# Reading a minibinder interface on a SnoaL-like protein

The target was a SnoaL-like domain-containing protein from Actinomycetes, possibly just one domain of it: MTAVSRNLNAAFAAGNAEAAARLFSAGAVFEDLTLRTTIQGRAAIGRYLGRALRELPYGTGASVRHVVGGEQGGGYEWKADGHTVPRGVVALELGKAGEITRLTTTWDGGLMDEGVLSSPAALSFDR

The starting design was an 89-residue helical minibinder: MEEEEEEEEEEERLLRYFGRSLENQARVFRIIAEMSPGADPDAIYAVVYAEMRYFAKLFRERTGSDDVEELFEEFFREIEEEVREIYRR

Modelled complex:
């Protein structure tokens, strides 16, 4: 967990979507609970992160805190004081080679930005 | 437009927002706990518990209502029971 969380956060901090995507398994799932978005497959995750790392708060410019877990997976908190979204939490499920098989995340900014969360769920845009 | 009606609509949106946030954090917490059977439970609690208390306090300050605090206690109690088995040895 410690190595994986640090490598993932370093790739996010560098805006390096390709480096981040290489940490995932080929059939991995990336799930953002704040945005209600699920992306399947390393290639799709890489394309998503290529767009997302500049605009969404996956820990860009952040420090990793409260890392827990082991070989099966675990979680961590990231903190980015002074940013619009100052913290978030990430859960990781890992394969036997240490590759990420599932990432599930939620982040604070979405809690305070009612427009971001209510638009996809509460408005006619849902369907 | 009536101000009382607008305040009630906004309060309902805030309640749904915080309730969904609670569910999101509980789901992440359960995954972390399941993946970390030998981990320090205090580290897991620190990630989730402090955040939930902060939001309950913020909601009470803005609305004067304890509704979010009651929701957090209910959800957290269910999650805490699952993790407490790991914590107590």
């Amino acid at each position: 967990m410690t190595a994986v969380s640090r490598n993932l956060n370093a790739a996010f901090a560098a805006g390096n979507a390709e480096a981040a995507a290489r940490l995932f398994s080929a059939g991995a799932v990336f799930e953002d609970l704040t945005l209600r978005t699920t992306i399947q497959g390393r290639a799709a995750i890489g394309r998503y992160l290529g767009r997302a790392l500049r605009e969404l708060p996956y820990g860009t410019g952040a420090s990793v805190r409260h890392v827990v877990g082991g070989e099966q997976g675990g979680g961590y908190e990231w903190k980015a004081d002074g940013h619009t979204v100052p913290r978030g939490v990430v859960a990781l499920e890992l394969g036997k080679a240490g590759e990420i098989t599932r990432l599930t995340t939620t982040w604070d900014g979405g809690l305070m930005d009612e427009g971001v969360l209510s638009s996809p769920a509460a408005l006619s845009f849902d369907r | 437009m009536e101000e009382e009606e607008e305040e009630e609509e906004e309060e309902e949106r805030l309640l749904r927002y915080f309730g969904r946030s609670l569910e999101n954090q509980a789901r992440v917490f359960r995954i972390i706990a399941e993946m970390s059977p030998g981990a320090d439970p205090d580290a897991i609690y620190a990630v989730v518990y402090a955040e939930m208390r902060y939001f309950a306090k913020l909601f009470r300050e803005r609305t004067g209502s304890d509704d979010v605090e009651e929701l957090f206690e209910e959800f957290f109690r269910e999650i805490e029971e699952e993790v407490r088995e790991i914590y107590r040895r």

The site was a face of target strands and adjoining loops. On binder helix 1, Val28, Ile31, Ile32 and Met35 lay against a patch including target Gly73 to Gly75, Val89, Ala91 and Thr104. Binder Asn24 hydrogen-bonded to the backbone of target Leu33, and binder Arg27 paired with target Glu31. From helix 2, Glu51 formed a salt bridge with target Arg87.

All structures and binding effects described here were computed, not measured. Each mutant was built from and compared with the best design so far, called the reference.

## 1. Q25K + I32P + E51Q

Q25K + I32P + E51Q was predicted to come out behind the starting design, with no reliable pose. Originally, binder Gln25 grazed target Thr106, and binder Ile32 covered target Gly74, Gly75 and Ala91. Proline tends to disrupt helices, and glutamine cannot replace the charge that Glu51 offered target Arg87. Either could have hurt, but the mutations were not separated.

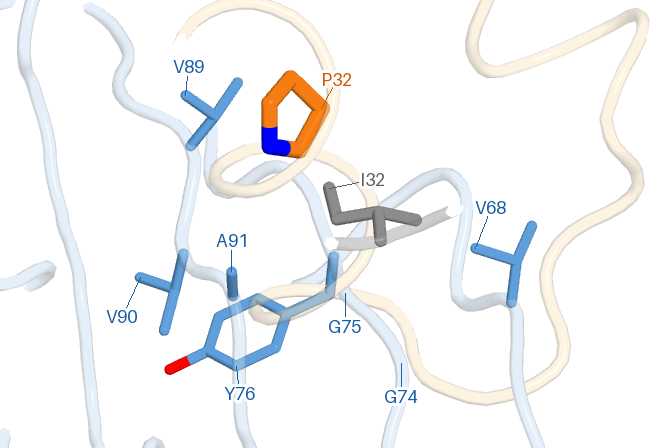
I32P laid onto the earlier pose near target Gly74, Gly75 and Ala91, with the old side chain gray, the new one orange and target residues blue. In every panel, a dashed line is a polar contact in that particular model; the discussion ignores those that don't recur across predictions.

## 2. S21H

With S21H, predicted affinity improved. Ser21 on helix 1 had made no consistent contact, whereas histidine reached target Trp107 and Asp108, and binder Val28 gained packing on target Ala91, Thr104 and Thr105. The larger side chain probably filled unused space. This mutant became the reference.

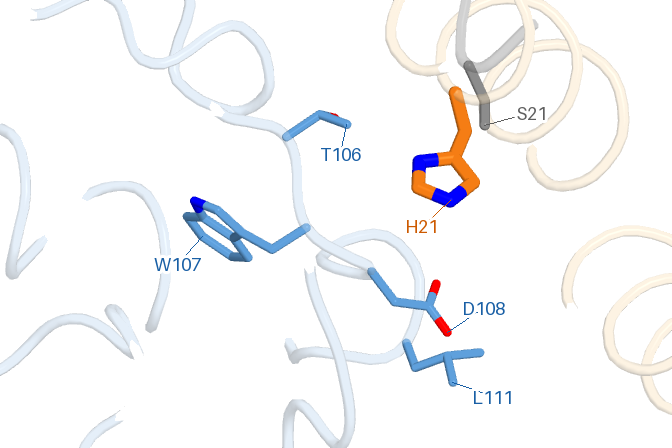
S21H beside target Trp107 and Asp108.

## 3. V47M + A50R + Y54A

Introducing V47M + A50R + Y54A on helix 2 gave tighter predicted binding. Methionine kept valine's contact with target Glu77 and traded target His66 for Tyr76. Arginine, replacing a nearly uninvolved alanine, packed on target His66 and formed a salt bridge with Glu77. Binder Ala54 rested on target Arg87, which tyrosine had only brushed. The new charge pair was a plausible contributor, though never isolated. All three mutations were carried forward.

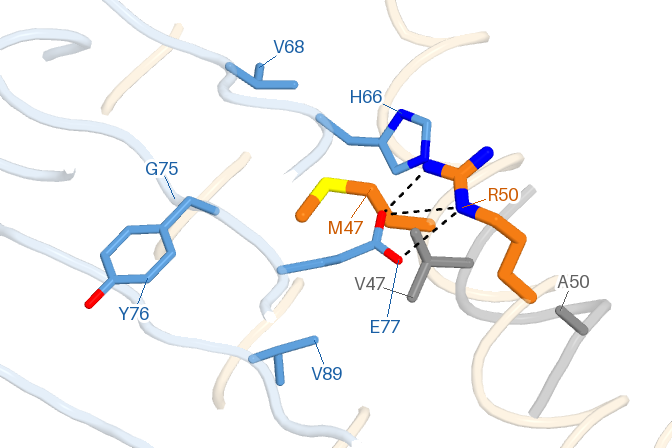
V47M and A50R near target His66, Tyr76 and Glu77.

## 4. I79A

I79A came out far ahead of the reference in the predictions, and was kept. Neither side chain at this helix 3 position had a lasting target contact. Elsewhere, binder His21 gained a hydrogen bond to target Asp108, and binder Val28 recovered packing on target Ala91 that the previous step had lost. Altered packing within the binder may have reseated helix 1, but direct contacts did not explain the gain.

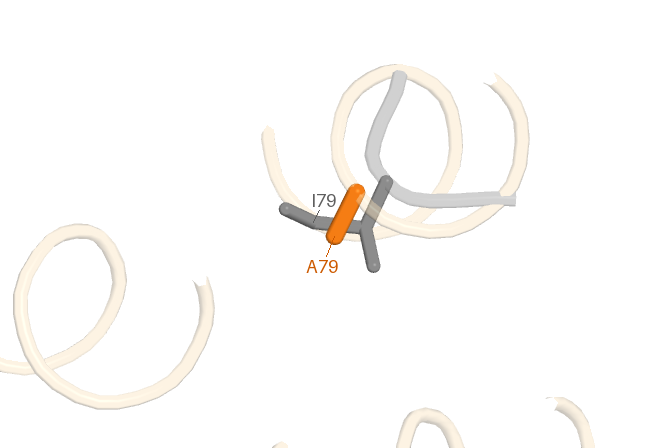
I79A, with no target residue near enough to draw.

## 5. Q25L

With Q25L, predicted affinity worsened sharply. Gln25 on helix 1 had skimmed target Thr106 and Asp108. Leucine packed on that threonine, but binder His21 lost target Asp108 and binder Val28 lost target Ala91. The added hydrophobic contact apparently came at the expense of more useful ones.

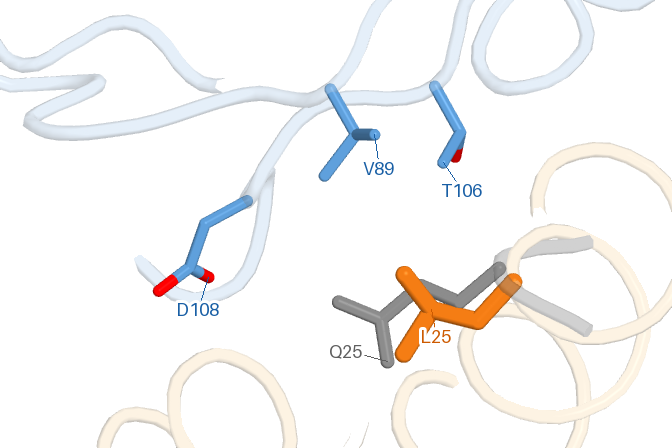
Q25L near target Val89, Thr106 and Asp108.

## 6. F59Y

Introducing F59Y gave much looser predicted binding. Neither ring at this helix 2 position engaged the target steadily, yet binder His21 again let go of target Asp108. The added hydroxyl may have disturbed the binder's own packing; local contacts offered no explanation.

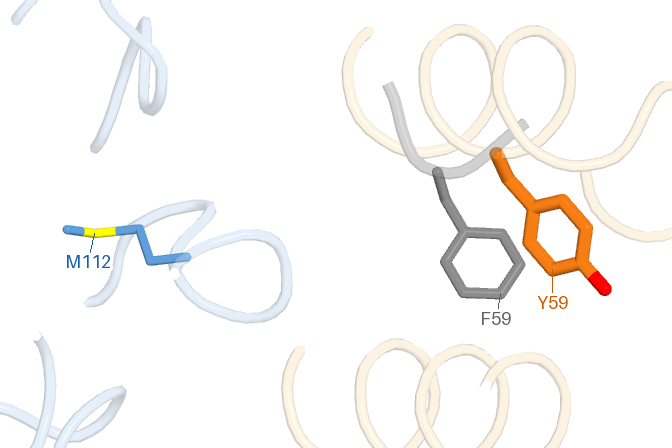
F59Y with target Met112.

## 7. M35L

M35L was predicted to fall far behind the reference. Met35 on helix 1 had spanned target Gln72, Gly73 and Glu93, and the shorter, branched leucine missed the glutamine. Binder His21 also lost its hydrogen bond. Methionine's reach and flexibility seemed to suit this edge of the site.

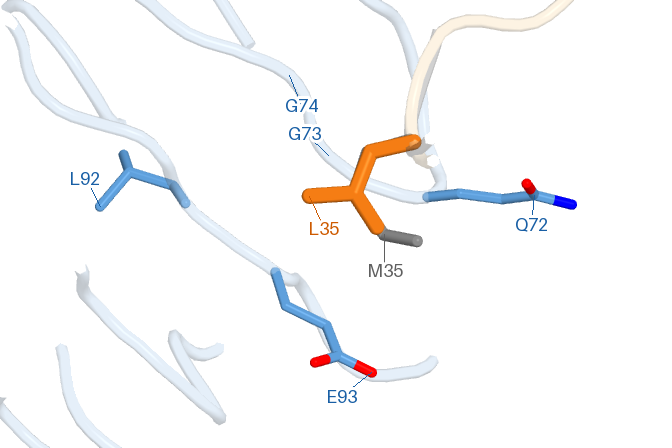
M35L near target Gln72, Gly73 and Glu93.

## 8. E61R

With E61R, predicted affinity dropped steeply. This charge reversal on helix 2 had no steady target partner before or after, so its own contacts could not account for the result. Once more, binder His21 left target Asp108 and binder Val28 left target Ala91, suggesting an arrangement sensitive to distant changes.

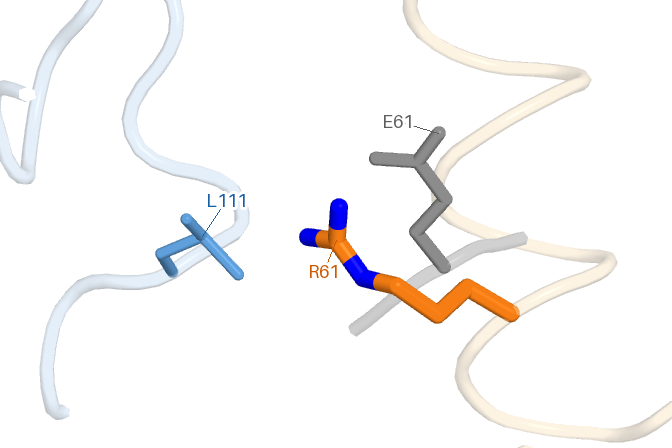
E61R with target Leu111.

## 9. Y17K + L58R + R77G

Introducing Y17K + L58R + R77G loosened predicted binding greatly. On helix 1, lysine gave up tyrosine's packing on target Leu111. On helix 2, arginine exchanged leucine's packing on target Pro86 and Asp108 for a salt bridge to that aspartate and contact with Leu111, while binder His21 lost its hydrogen bond to the aspartate. Binder position 77 stayed off the interface, though glycine could have weakened helix 3. A new salt bridge did not rescue the combination.

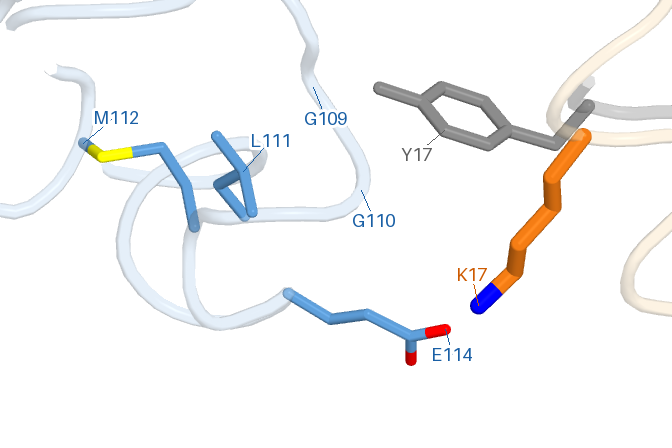
Y17K near target Gly110 and Leu111.

## 10. L14M

L14M came out about level with the reference in the predictions and was not kept. Leu14 on helix 1 had no regular target contact, and methionine only brushed target Leu111. This peripheral swap between hydrophobic residues probably changed too little to matter.

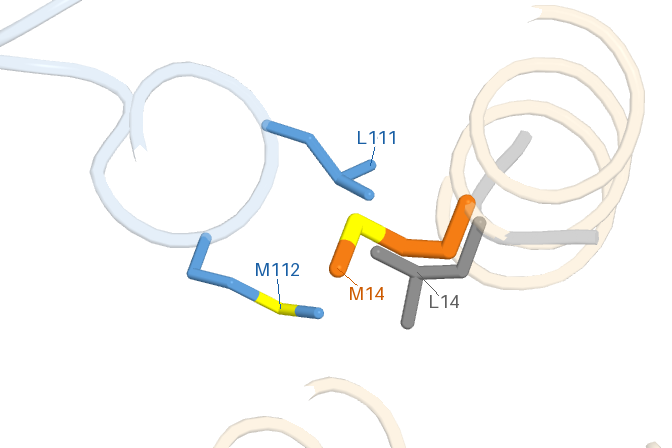
L14M near target Leu111 and Met112.

## 11. H21F

With H21F, predicted affinity worsened greatly. Histidine had both packed on target Asp108 and hydrogen-bonded to it. Phenylalanine, which has no side-chain donor, scarcely reached it, and binder Val28 slipped off target Ala91, Thr104 and Thr105. A ring alone was apparently insufficient beside this carboxylate.

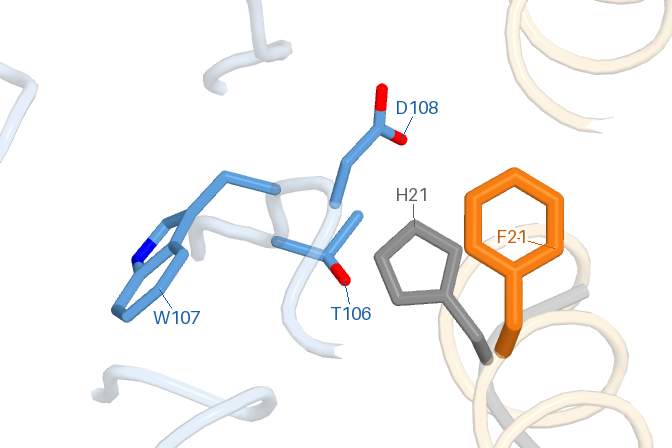
H21F near target Trp107 and Asp108.

## 12. E51D

Introducing E51D gave far looser predicted binding. Binder Glu51 had packed on target Val89 and Glu77 and paired with Arg87, despite the like charge of Glu77. Aspartate kept the charge but, one methylene shorter, only grazed the arginine. Reach therefore seemed essential to this salt bridge.

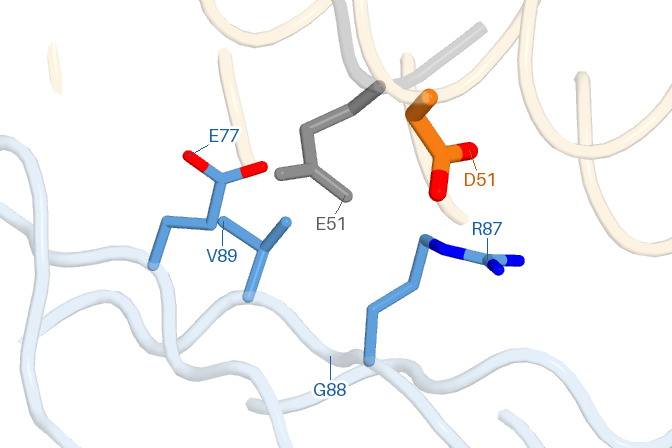
E51D near target Glu77, Arg87 and Val89.

## 13. V28A

V28A was predicted to finish far behind the reference. Val28 on helix 1 had nestled against target Val89, Ala91, Thr104 and Thr105, whereas alanine made only glancing contacts. Binder Arg16 gained a salt bridge with target Glu114, but that apparently could not offset the lost hydrophobic bulk and the loss of binder His21's hydrogen bond.

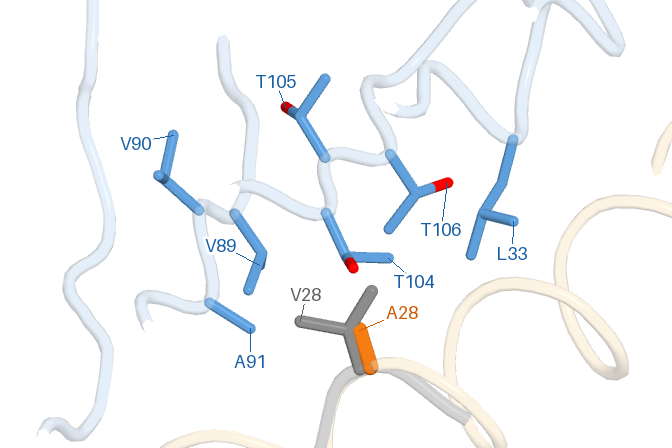
V28A near target Val89, Ala91, Thr104 and Thr105.

## 14. R20L + H21N + F55T

With R20L + H21N + F55T, predicted affinity worsened. On helix 1, leucine removed a like-charge pairing with target Arg36 but also most of the packing there. Asparagine preserved histidine's hydrogen bond and packing with target Asp108, while threonine on helix 2 lost phenylalanine's contact with it. Reduced packing may explain the decline, though no single mutation could be blamed.

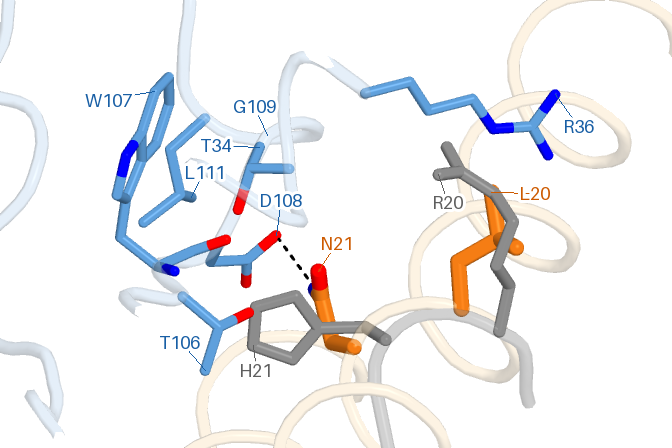
H21N and R20L near target Asp108 and Arg36.

## 15. A43L + E51V + A54V

Introducing A43L + E51V + A54V on helix 2 gave much weaker predicted binding. Leucine packed on target His66 and Val68, where alanine had hardly made contact. However, binder Val51 could not form the salt bridge to target Arg87, and binder Val54 lost alanine's packing on that arginine. Abandoning it was a likely cost, consistent with E51D.

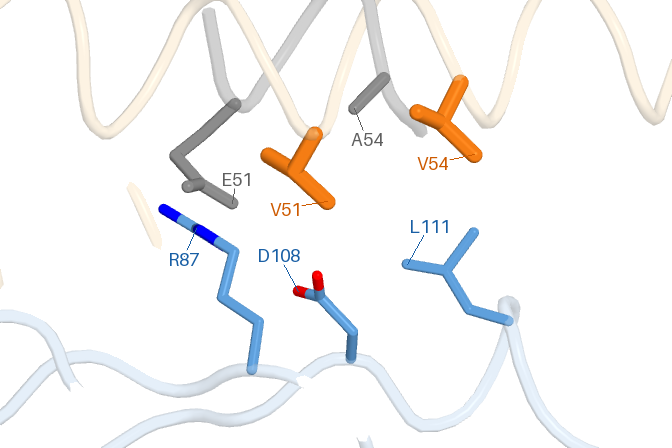
E51V and A54V near target Arg87 and Leu111, with the old binder laid onto the new pose.

## 16. L58Y

L58Y was predicted to come out roughly even with the reference and was not adopted. Tyrosine retained leucine's contacts with target Pro86 and Asp108 and added Gly109 and Leu111, while binder His21 lost its packing on the aspartate. This loop seemed to accommodate a larger residue without rewarding it.

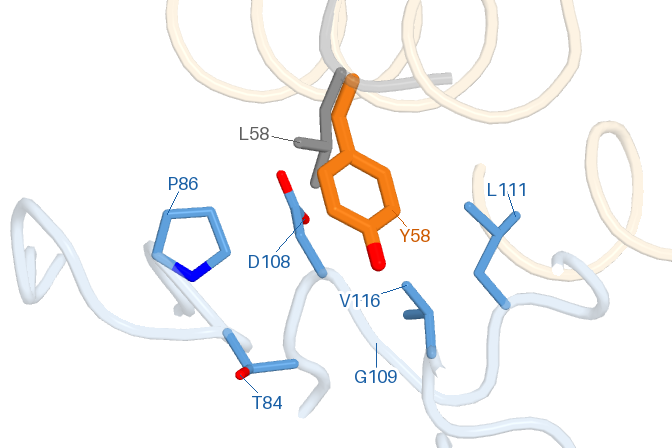
L58Y near target Pro86, Asp108, Gly109 and Leu111.

## 17. E51M

With E51M, predicted affinity fell sharply. Methionine was long enough to pack on target Arg87 and Gly88, but could not form glutamate's salt bridge. Taken with E51D, this suggested that binder position 51 needed length and negative charge together.

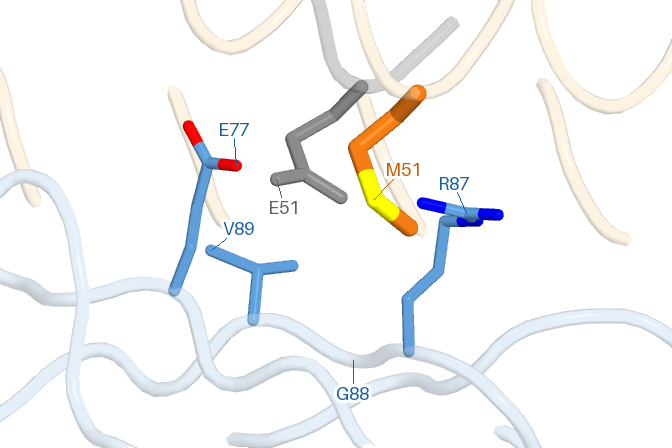
E51M near target Arg87 and Gly88.

## 18. M35L + R50S + R62Q

Introducing M35L + R50S + R62Q gave far looser predicted binding. Leucine again missed target Gln72. On helix 2, serine forfeited arginine's salt bridge with target Glu77 and packing on His66, and glutamine lost binder Arg62's hydrogen bond to the backbone of target Thr84. Since M35L alone had been very costly, the price of removing either arginine remained unknown.

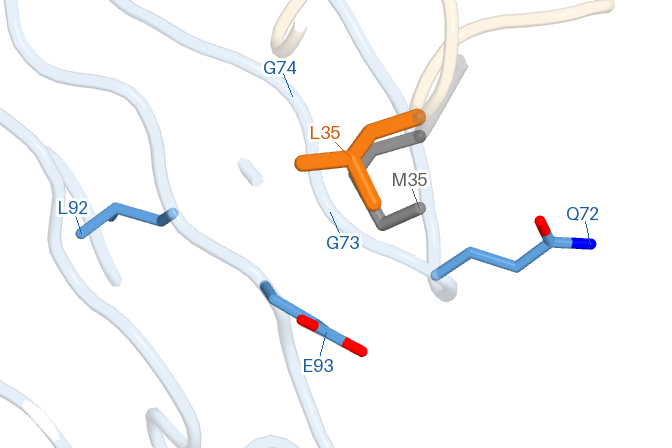
M35L beside target Gln72, Gly73 and Glu93.

## 19. L58V

L58V landed far behind the reference in the predictions. Valine gave up leucine's packing on target Pro86 and Asp108 and merely skimmed Leu111. Binder His21 and Arg62 also lost their hydrogen bonds. Given that tyrosine was tolerated, valine was probably too short, and its β-branching is also less suited to a helix.

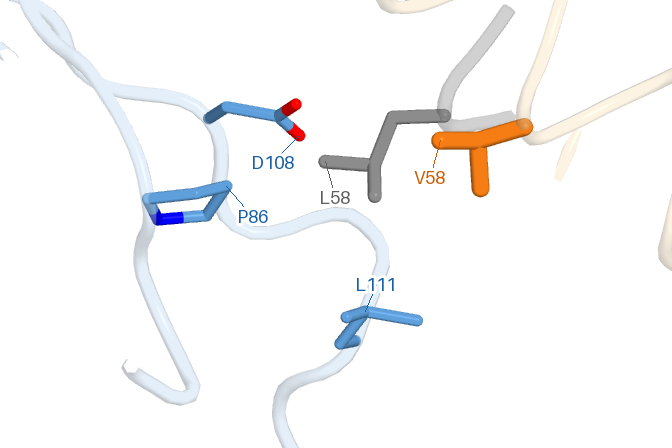
L58V near target Pro86, Asp108 and Leu111.

## The final design

The best design was mutant 4, carrying S21H + V47M + A50R + Y54A + I79A. It had a confidently modelled interface and was predicted to bind far better than the starting design.

Its sequence was: MEEEEEEEEEEERLLRYFGRHLENQARVFRIIAEMSPGADPDAIYAMVYREMRAFAKLFRERTGSDDVEELFEEFFREAEEEVREIYRR

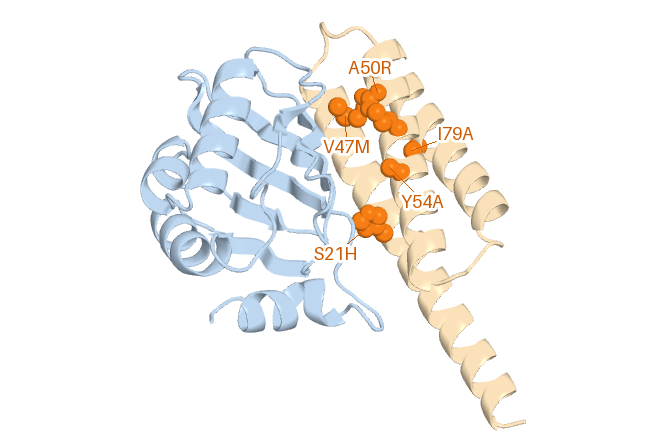
The final complex, with the target pale blue, the binder pale orange and side chains that differ from the start as orange spheres.

## What this target wants from a binder

On helix 1, the predictions favored hydrophobic cover for the target's strands: valine's bulk at position 28 and methionine's reach at 35. Binder Ile31 and Ile32 completed that patch, with Asn24 and Arg27 making polar contacts alongside, though none of these four was tested alone. Position 21 did best with histidine, which could both pack against target Asp108 and donate a hydrogen bond.

On helix 2, they favored glutamate at 51, long enough to reach target Arg87, and leucine or tyrosine at 58 against target Pro86. Binder Met47, Arg50 and Ala54 were supported as a group, with the arginine complementing target Glu77. Away from the interface, alanine was strongly preferred to isoleucine at binder position 79.

The predictions argued against shortening binder residues 28, 35, 51 or 58, neutralizing 51, or placing a nonpolar side chain at 21 or 25. Even mutations without steady target contact, such as F59Y and E61R, could be costly, and new contacts were no guarantee of progress when existing ones slipped.